Reading a nanobody's interface with ferredoxin, one variant at a time

The target is a bacterial ferredoxin: MTYVIGSECVDVMDKSCVQECPVDCIYEGARMLYINPDECVDCGACKPACRVEAIYWEGDLPDDQHQHLGDNAAFFHQVLPGRVAPLGSPGGAAAVGPIGVDTPLVAAIPVECP

The starting binder is a nanobody (VHH): QVQLQESGGGLVQAGGSLRLSCTTSGFTSKDIVLSWFRQAPGEEREFVGAILWSNPGAYYADSVKGRFTISRDNAKNTFYLQMNSLKTEDTAVYYCAAIEYPIYWYYADTYWGQGTQVTVSS

Predicted starting complex, target first:
């Protein structure tokens, strides 16, 4: 079981959730944050911290956002644009700092002024 | 099952243009990311660009931004890479790829084409 960051985080990146994660498994891309599902311990502390309510328990993820379940994981398991190897499970976001790139899914989302 | 087939590769003079096609089949979801990659001899596979299947949106690597455009024809299940102002450093095998997100599954599935050679001569 894991928590998932959905599309409400894109171009917002509130980051209030980062301090709440006891295993530091919330990583920073360019437009969005990503939870490493292999490091997440299912504590739920990140969800109420998010000011734009972008964080869901995986079972509560809205149907129109189901792609983010796989995409949060893909951030760590697939080779990201401009990189040569997957991030894997670095053991905490502080160990690697901001990653500065997104998955192709998130990167392709149009930049809009809501 | 998702299958991809590239076509349109060939030899072109620097400064020229070429359009690659990727014919797809087997998609069951509208939540598909369509991508192009390339690999020059002796180098790692490099991301070129991506578009969303069902929504407006595209992203391009800095090395091709402004010169390459990805488009799609959903009625023909085909997407394209239009390459303009080609340079010799664009010489590579070009691969199309699709990322599908199965419902109720942690992992995205990535499907690859076989590749098509593009050679840019000076």
């Amino acid at each position: 079981m894991t928590y998932v960051i959905g599309s409400e985080c894109v171009d917002v990146m509130d980051k209030s959730c980062v301090q709440e994660c006891p295993v530091d498994c919330i990583y920073e891309g360019a437009r969005m944050l990503y939870i490493n599902p292999d490091e997440c311990v299912d504590c739920g502390a990140c969800k109420p911290a998010c000011r734009v309510e972008a964080i869901y328990w995986e079972g509560d993820l809205p149907d129109d956002q189901h792609q983010h379940l796989g995409d949060n994981a893909a951030f760590f398991h697939q080779v990201l644009p401009g990189r040569v190897a997957p991030l894997g499970s670095p053991g905490g976001a502080a160990a690697v700092g901001p990653i500065g790139v997104d998955t192709p899914l998130v990167a392709a989302i149009p930049v809009e002024c809501p | 099952q998702v299958q991809l087939q590239e076509s349109g590769g060939g030899l072109v003079q620097a400064g020229g243009s070429l359009r690659l096609s990727c014919t797809t089949s087997g998609f069951t979801s509208k939540d598909i990311v369509l991508s192009w990659f390339r690999q020059a001899p002796g180098e790692e596979r490099e991301f070129v660009g991506a578009i969303l299947w069902s929504n407006p949106g595209a992203y391009y690597a800095d090395s091709v931004k402004g010169r390459f455009t990805i488009s799609r024809d959903n009625a023909k299940n085909t997407f394209y890479l239009q390459m303009n102002s080609l340079k010799t450093e664009d010489t590579a095998v070009y691969y199309c790829a699709a990322i599908e997100y199965p419902i109720y599954w942690y992992y995205a599935d990535t499907y690859w084409g076989q590749g098509t050679q593009v050679t840019v001569s000076s």

The site combines helical residues of the target, from H66 to H77 and from P104 to A108, with loop residues such as P37, E58, Q78 and P81. The nanobody meets it with its three binding loops, CDR1 to CDR3, and part of its framework. Every structure and outcome here comes from a prediction model, and no binding has been measured.

Numbering runs sequentially along each chain rather than by an antibody scheme, and residues belong to the binder unless marked as the target's. Each variant is made from the current lead and compared with it, beginning with the starting design.

Q: What does P56→G/Y59→M/Y101→I do, with two edits in CDR2 and one in CDR3?

A: It is predicted to be strongly deleterious. In the lead, Y101 lies against target Q67, G70 and L105 and hydrogen-bonds to target D71, which an isoleucine side chain cannot do. Y59 rests on target P81, A107 and A108, while P56 only grazes the surface. The variant has no reliable placement, and no single edit can be blamed.

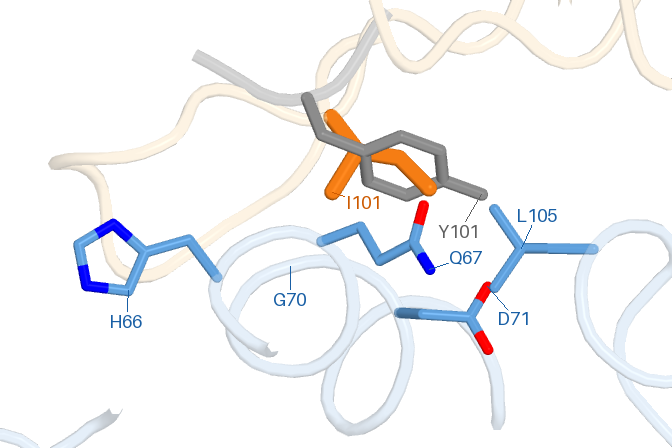
Y101→I beside target H66, Q67, G70, D71 and L105, with the old side chain gray, the new one orange and the target blue. Dashes in these pictures mark polar contacts in a single prediction; the text counts only contacts that most of the models share.

Q: How does S29→R/G57→A/Y106→D fare, with one edit in each CDR?

A: This too is predicted to be strongly deleterious, with no dependable pose. S29 and G57 hardly reach the target, but Y106 hydrogen-bonds to target E58 and leans on target T2 and L69. Aspartate would put like charges together there, a plausible cost, though the other edits may contribute.

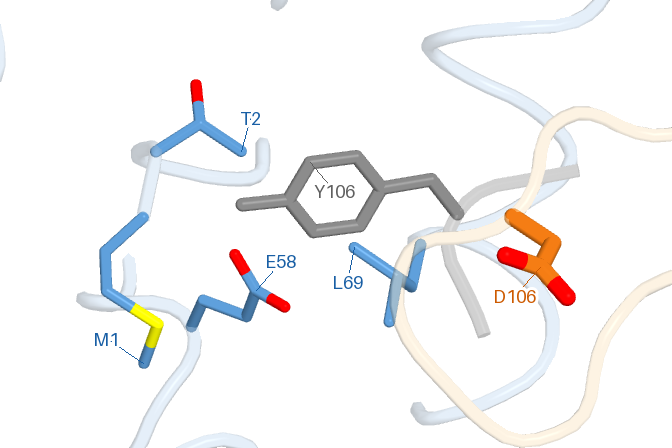
Y106→D with target M1, T2, E58 and L69.

Q: What about G57→Q alone, in CDR2?

A: The predicted effect is strongly deleterious. G57 skims target A108 and P110, and with glutamine the model cannot settle on a complex. There may be little room for a side chain, or the loop may need backbone angles that suit glycine.

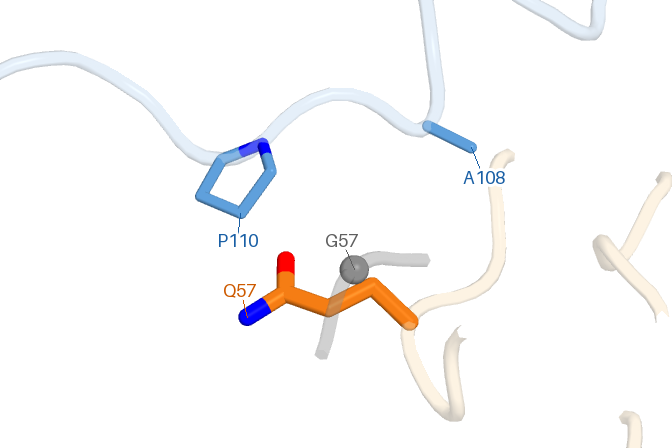
G57→Q near target A108 and P110.

Q: And the neighbouring edit, P56→R?

A: Arginine is predicted to be strongly deleterious. P56 only brushes target A108 and P110, so its contacts hardly explain why the pose becomes uncertain. Proline's rigid ring may help shape CDR2.

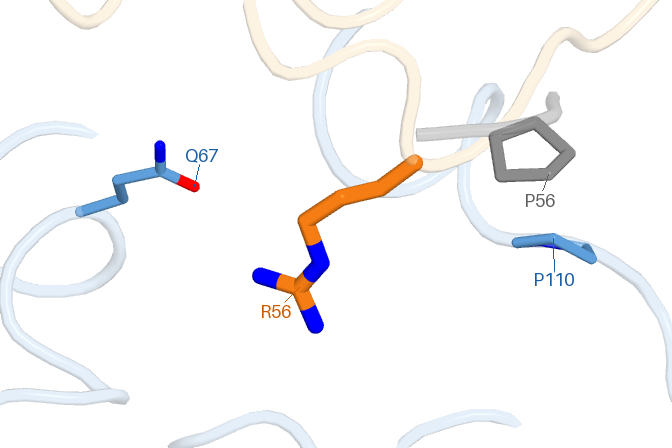
P56→R with target Q67 and P110.

Q: What happens with L52→M/Y106→W/Y107→S, across CDR2 and CDR3?

A: The combination is predicted to be strongly deleterious. In the lead, L52 touches target A108, Y106 bonds to target E58 and Y107 lies against target H77. Tryptophan lacks tyrosine's hydroxyl and serine lacks its ring, but the variant gives no trustworthy structure and the effects cannot be separated.

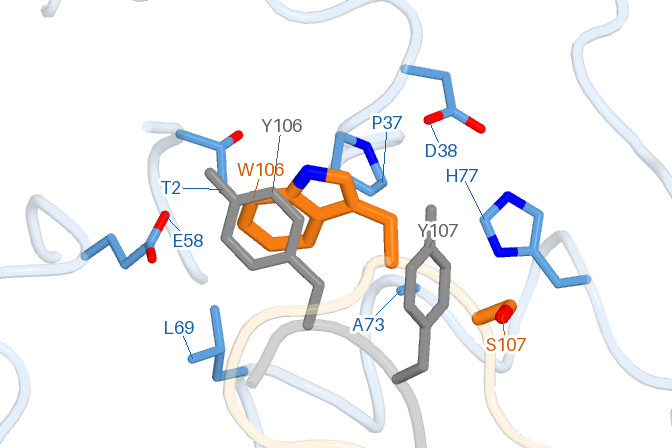
Y106→W/Y107→S among target residues including D38, E58, L69 and H77.

Q: How does Y106→R in CDR3 compare?

A: It is predicted to be beneficial and becomes the current lead. The hydrogen bond to target E58 gives way to a salt bridge, while the long side chain keeps target T2 and L69 and also reaches target M1 and P37. Pairing a positive charge with the glutamate probably drives the gain.

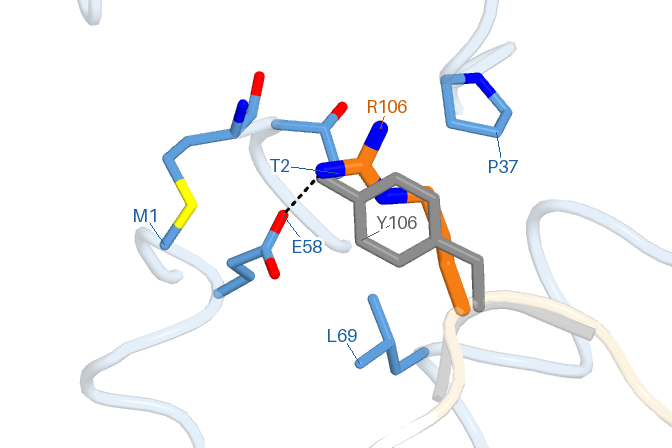
Y106→R with target M1, T2, P37, E58 and L69.

Q: With R106 in place, what does P102→L in CDR3 do?

A: It is predicted to be strongly deleterious. P102 has no lasting contact with the target, yet the leucine variant cannot be placed with confidence. The contacts offer no explanation, although a change in loop shape is possible.

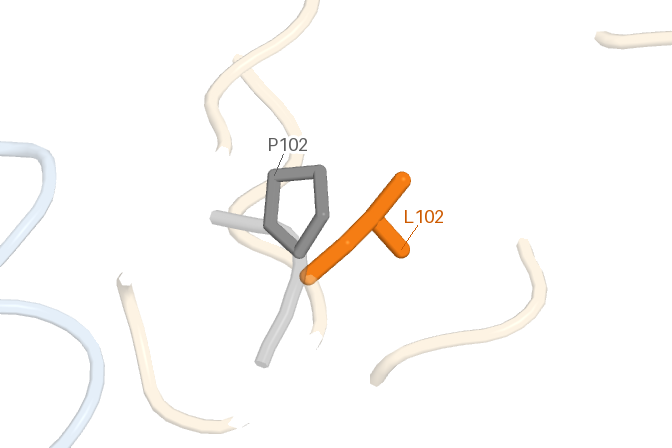
P102→L laid onto the earlier design's pose, with no target residue close enough to draw.

Q: What comes of I99→F, also in CDR3?

A: A strongly deleterious effect is predicted. I99 lightly touches target Q78 and P104 in the lead, and no convincing pose emerges with phenylalanine. The larger ring may not fit at the base of the loop.

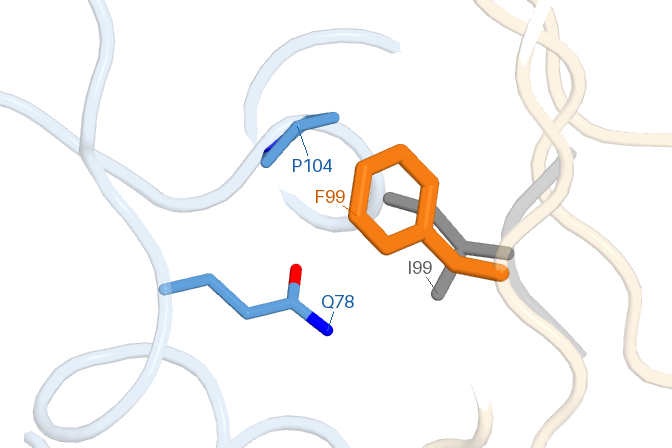
I99→F near target Q78 and P104.

Q: How does A58→T/A108→P/D109→E fare, across CDR2 and CDR3?

A: The set is predicted to be beneficial, and all three edits join the current lead. T58 keeps the backbone hydrogen bond to target A108, and position 109 still has no steady partner. The binder's own A108 only grazes target G70, A74 and Q78, whereas P108 sits against target G70. Elsewhere, D31 stops packing against target H66, and R106 against target M1. Proline may steady CDR3, but no variant isolates its contribution.

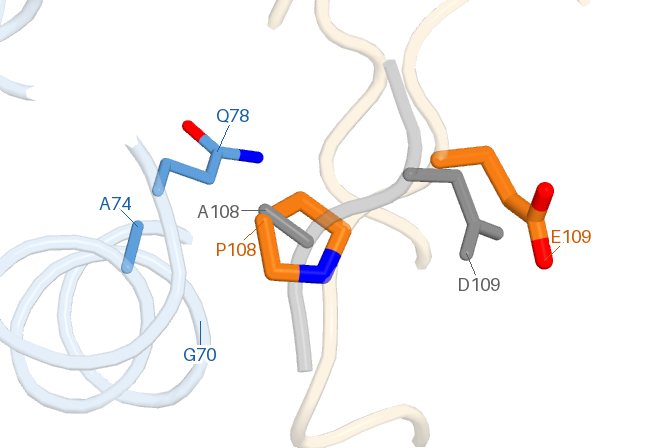
A108→P/D109→E with target G70, A74 and Q78.

Q: What is the effect of Y59→D in CDR2?

A: It is predicted to be strongly deleterious. Aspartate keeps target A107 and A108 but loses target P81. Framework residue F47 also parts from target P104, and R106 from target L69. A short, charged side chain seems a poor match for this nonpolar patch.

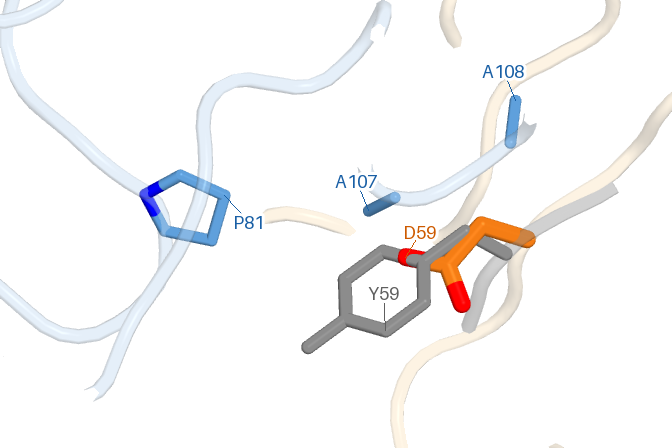
Y59→D beside target P81, A107 and A108.

Q: What about I32→V/I103→K/W105→S, in CDR1 and CDR3?

A: This variant is predicted to be neutral, so the lead stands. K103 keeps isoleucine's contact with target H66 and adds a salt bridge to target D63, while positions 32 and 105 have little or no contact either way. D31 gains packing against target H66 and framework E44 against target V84, but Y107 loses target H77. Gains and losses may cancel, and a new salt bridge is no guarantee of improvement.

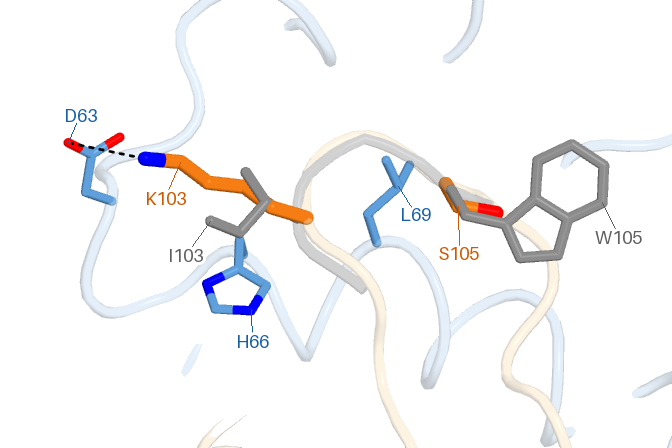
I103→K/W105→S with target D63, H66 and L69.

Q: What happens when R106→Y restores the starting residue in CDR3?

A: The reversal is predicted to be deleterious. Tyrosine holds on to target L69 but gives up target P37 and the salt bridge to target E58. Arginine is thus favored in both backgrounds, which supports the charge-pairing explanation.

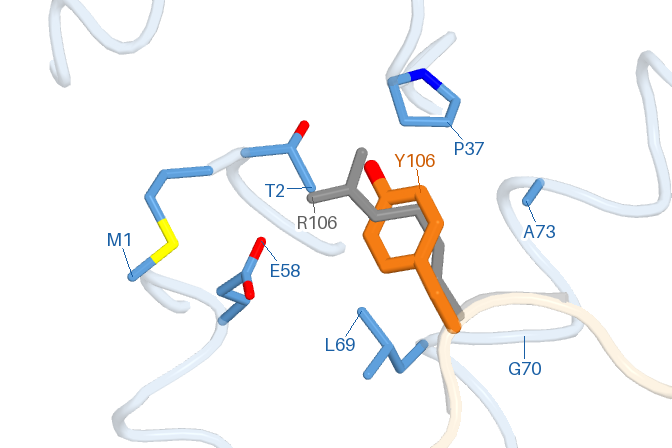
R106→Y among target residues including P37, E58 and L69.

Q: How does Y101→E in CDR3 turn out?

A: Glutamate is predicted to be strongly deleterious, leaving no reliable pose. It removes the ring that covers target Q67, G70, D71 and L105. It also replaces a hydrogen-bond partner for target D71 with a negative charge that probably repels it.

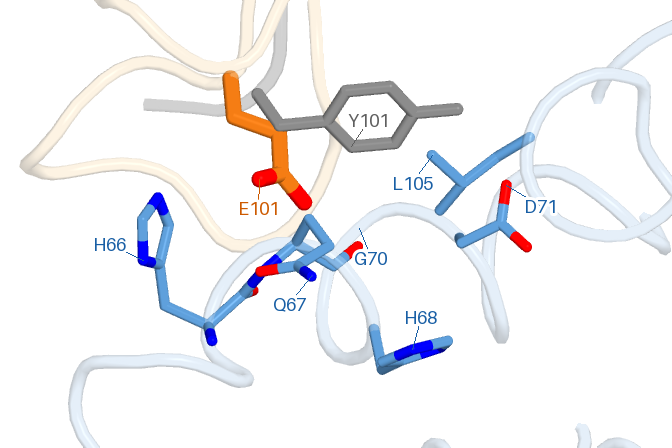
Y101→E laid onto the earlier design's pose, near target residues including Q67, G70, D71 and L105.

Q: And Y101→H/I103→H/T110→E, all in CDR3?

A: Together they are predicted to be strongly deleterious. In the lead, Y101 and T110 hydrogen-bond to target D71 and Q78 respectively, and I103 rests on target H66. Histidine may be too short to replace Y101, but with simultaneous edits and no credible pose, the cause stays open.

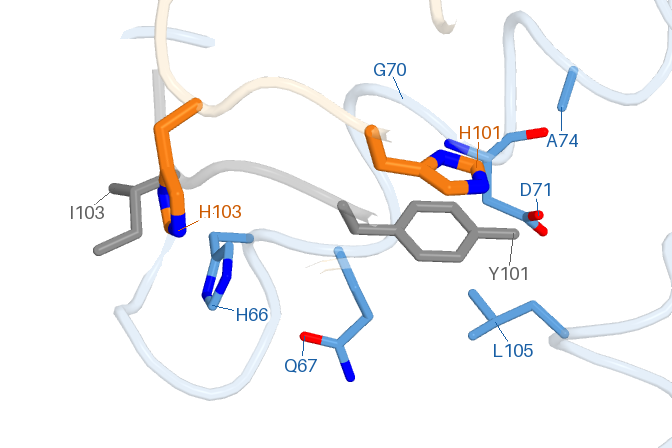
Y101→H/I103→H with target residues including H66, Q67, D71 and L105.

Q: What does Y59→M in CDR2 do on its own?

A: It is predicted to be deleterious. Like aspartate, methionine keeps target A107 and A108 and loses target P81. Its penalty is smaller, perhaps because a nonpolar chain suits the patch even without the breadth of tyrosine's ring.

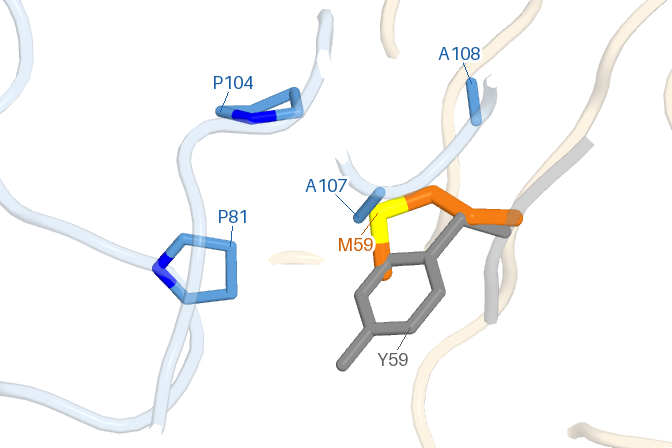
Y59→M with target P81, P104, A107 and A108.

Q: How about T58→Y, next door?

A: The prediction is deleterious. The backbone hydrogen bond to target A108 is present before and after, so the contacts do not account for the drop.

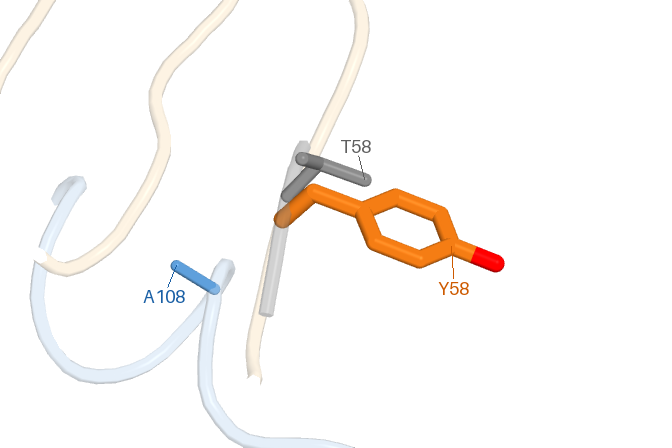
T58→Y beside target A108.

Q: What follows from G57→M in CDR2?

A: Methionine is predicted to be strongly deleterious. Glycine's glancing contact with target A108 and P110 gives way to an unresolved pose. Polar and nonpolar replacements fare alike, suggesting a constraint of space or backbone shape.

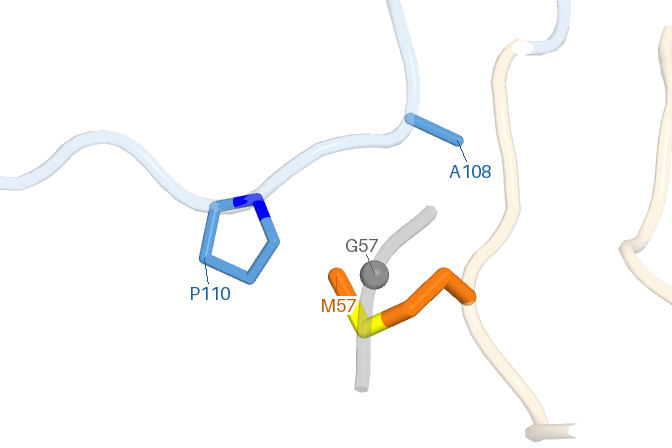
G57→M near target A108 and P110.

Q: What does P102→L in CDR3 do in the current lead?

A: Here it is predicted to be beneficial, and it is carried forward. Where proline has no steady contact, leucine just brushes target H66, and D31 loses its packing against target Q67. These small shifts do not explain the gain. The same edit is strongly deleterious without A58→T/A108→P/D109→E, so its effect depends on the background, possibly through the shape of CDR3.

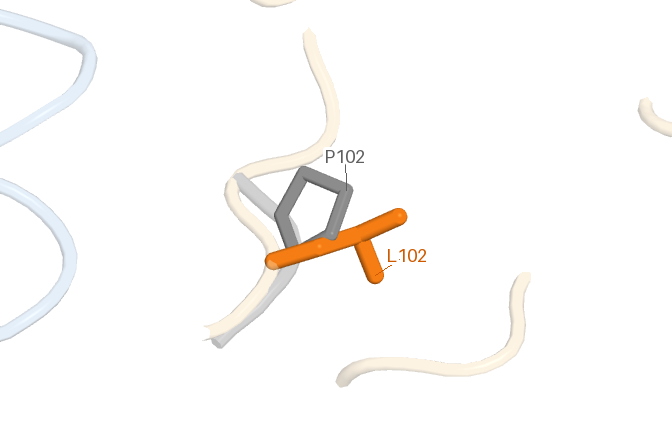
P102→L, with no target residue close enough to draw.

The best design overall carries A58→T/P102→L/Y106→R/A108→P/D109→E: QVQLQESGGGLVQAGGSLRLSCTTSGFTSKDIVLSWFRQAPGEEREFVGAILWSNPGTYYADSVKGRFTISRDNAKNTFYLQMNSLKTEDTAVYYCAAIEYLIYWRYPETYWGQGTQVTVSS

It ranks far above the start, and its predicted interface is moderately confident.

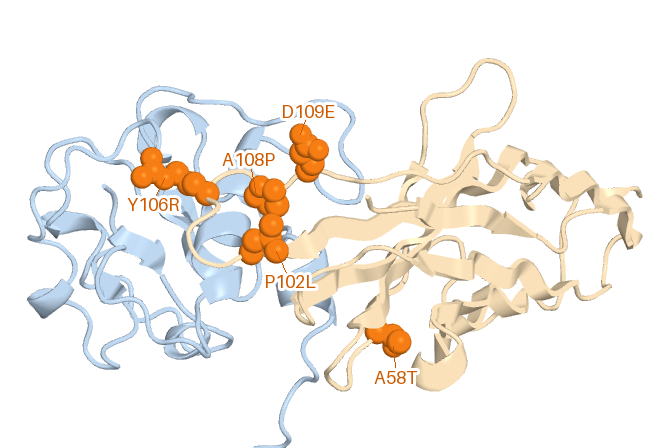
The whole final complex, with the target pale blue, the binder pale orange and side chains that differ from the start as orange spheres.

For this target, the predictions favor tyrosine at 101, to lie along the helix and hydrogen-bond to target D71, and tyrosine at 59, to span target P81, A107 and A108. At 106 they favor arginine, which pairs with target E58 while resting on target P37 and L69. Around these, V33, F47 and L52 make nonpolar contacts with the target's P104 to A108 helix, D31 and I103 meet target H66, and Y107 and T110 hydrogen-bond to target D38 and Q78, though none of these supporting positions is tested alone.

The predictions also favor keeping P56, G57 and I99, however lightly they touch the target, and leucine at 102 only in the background containing T58, P108 and E109. They argue against acidic side chains at 59 or 101, methionine at 59, and bulky replacements at 56 through 58 or at 99.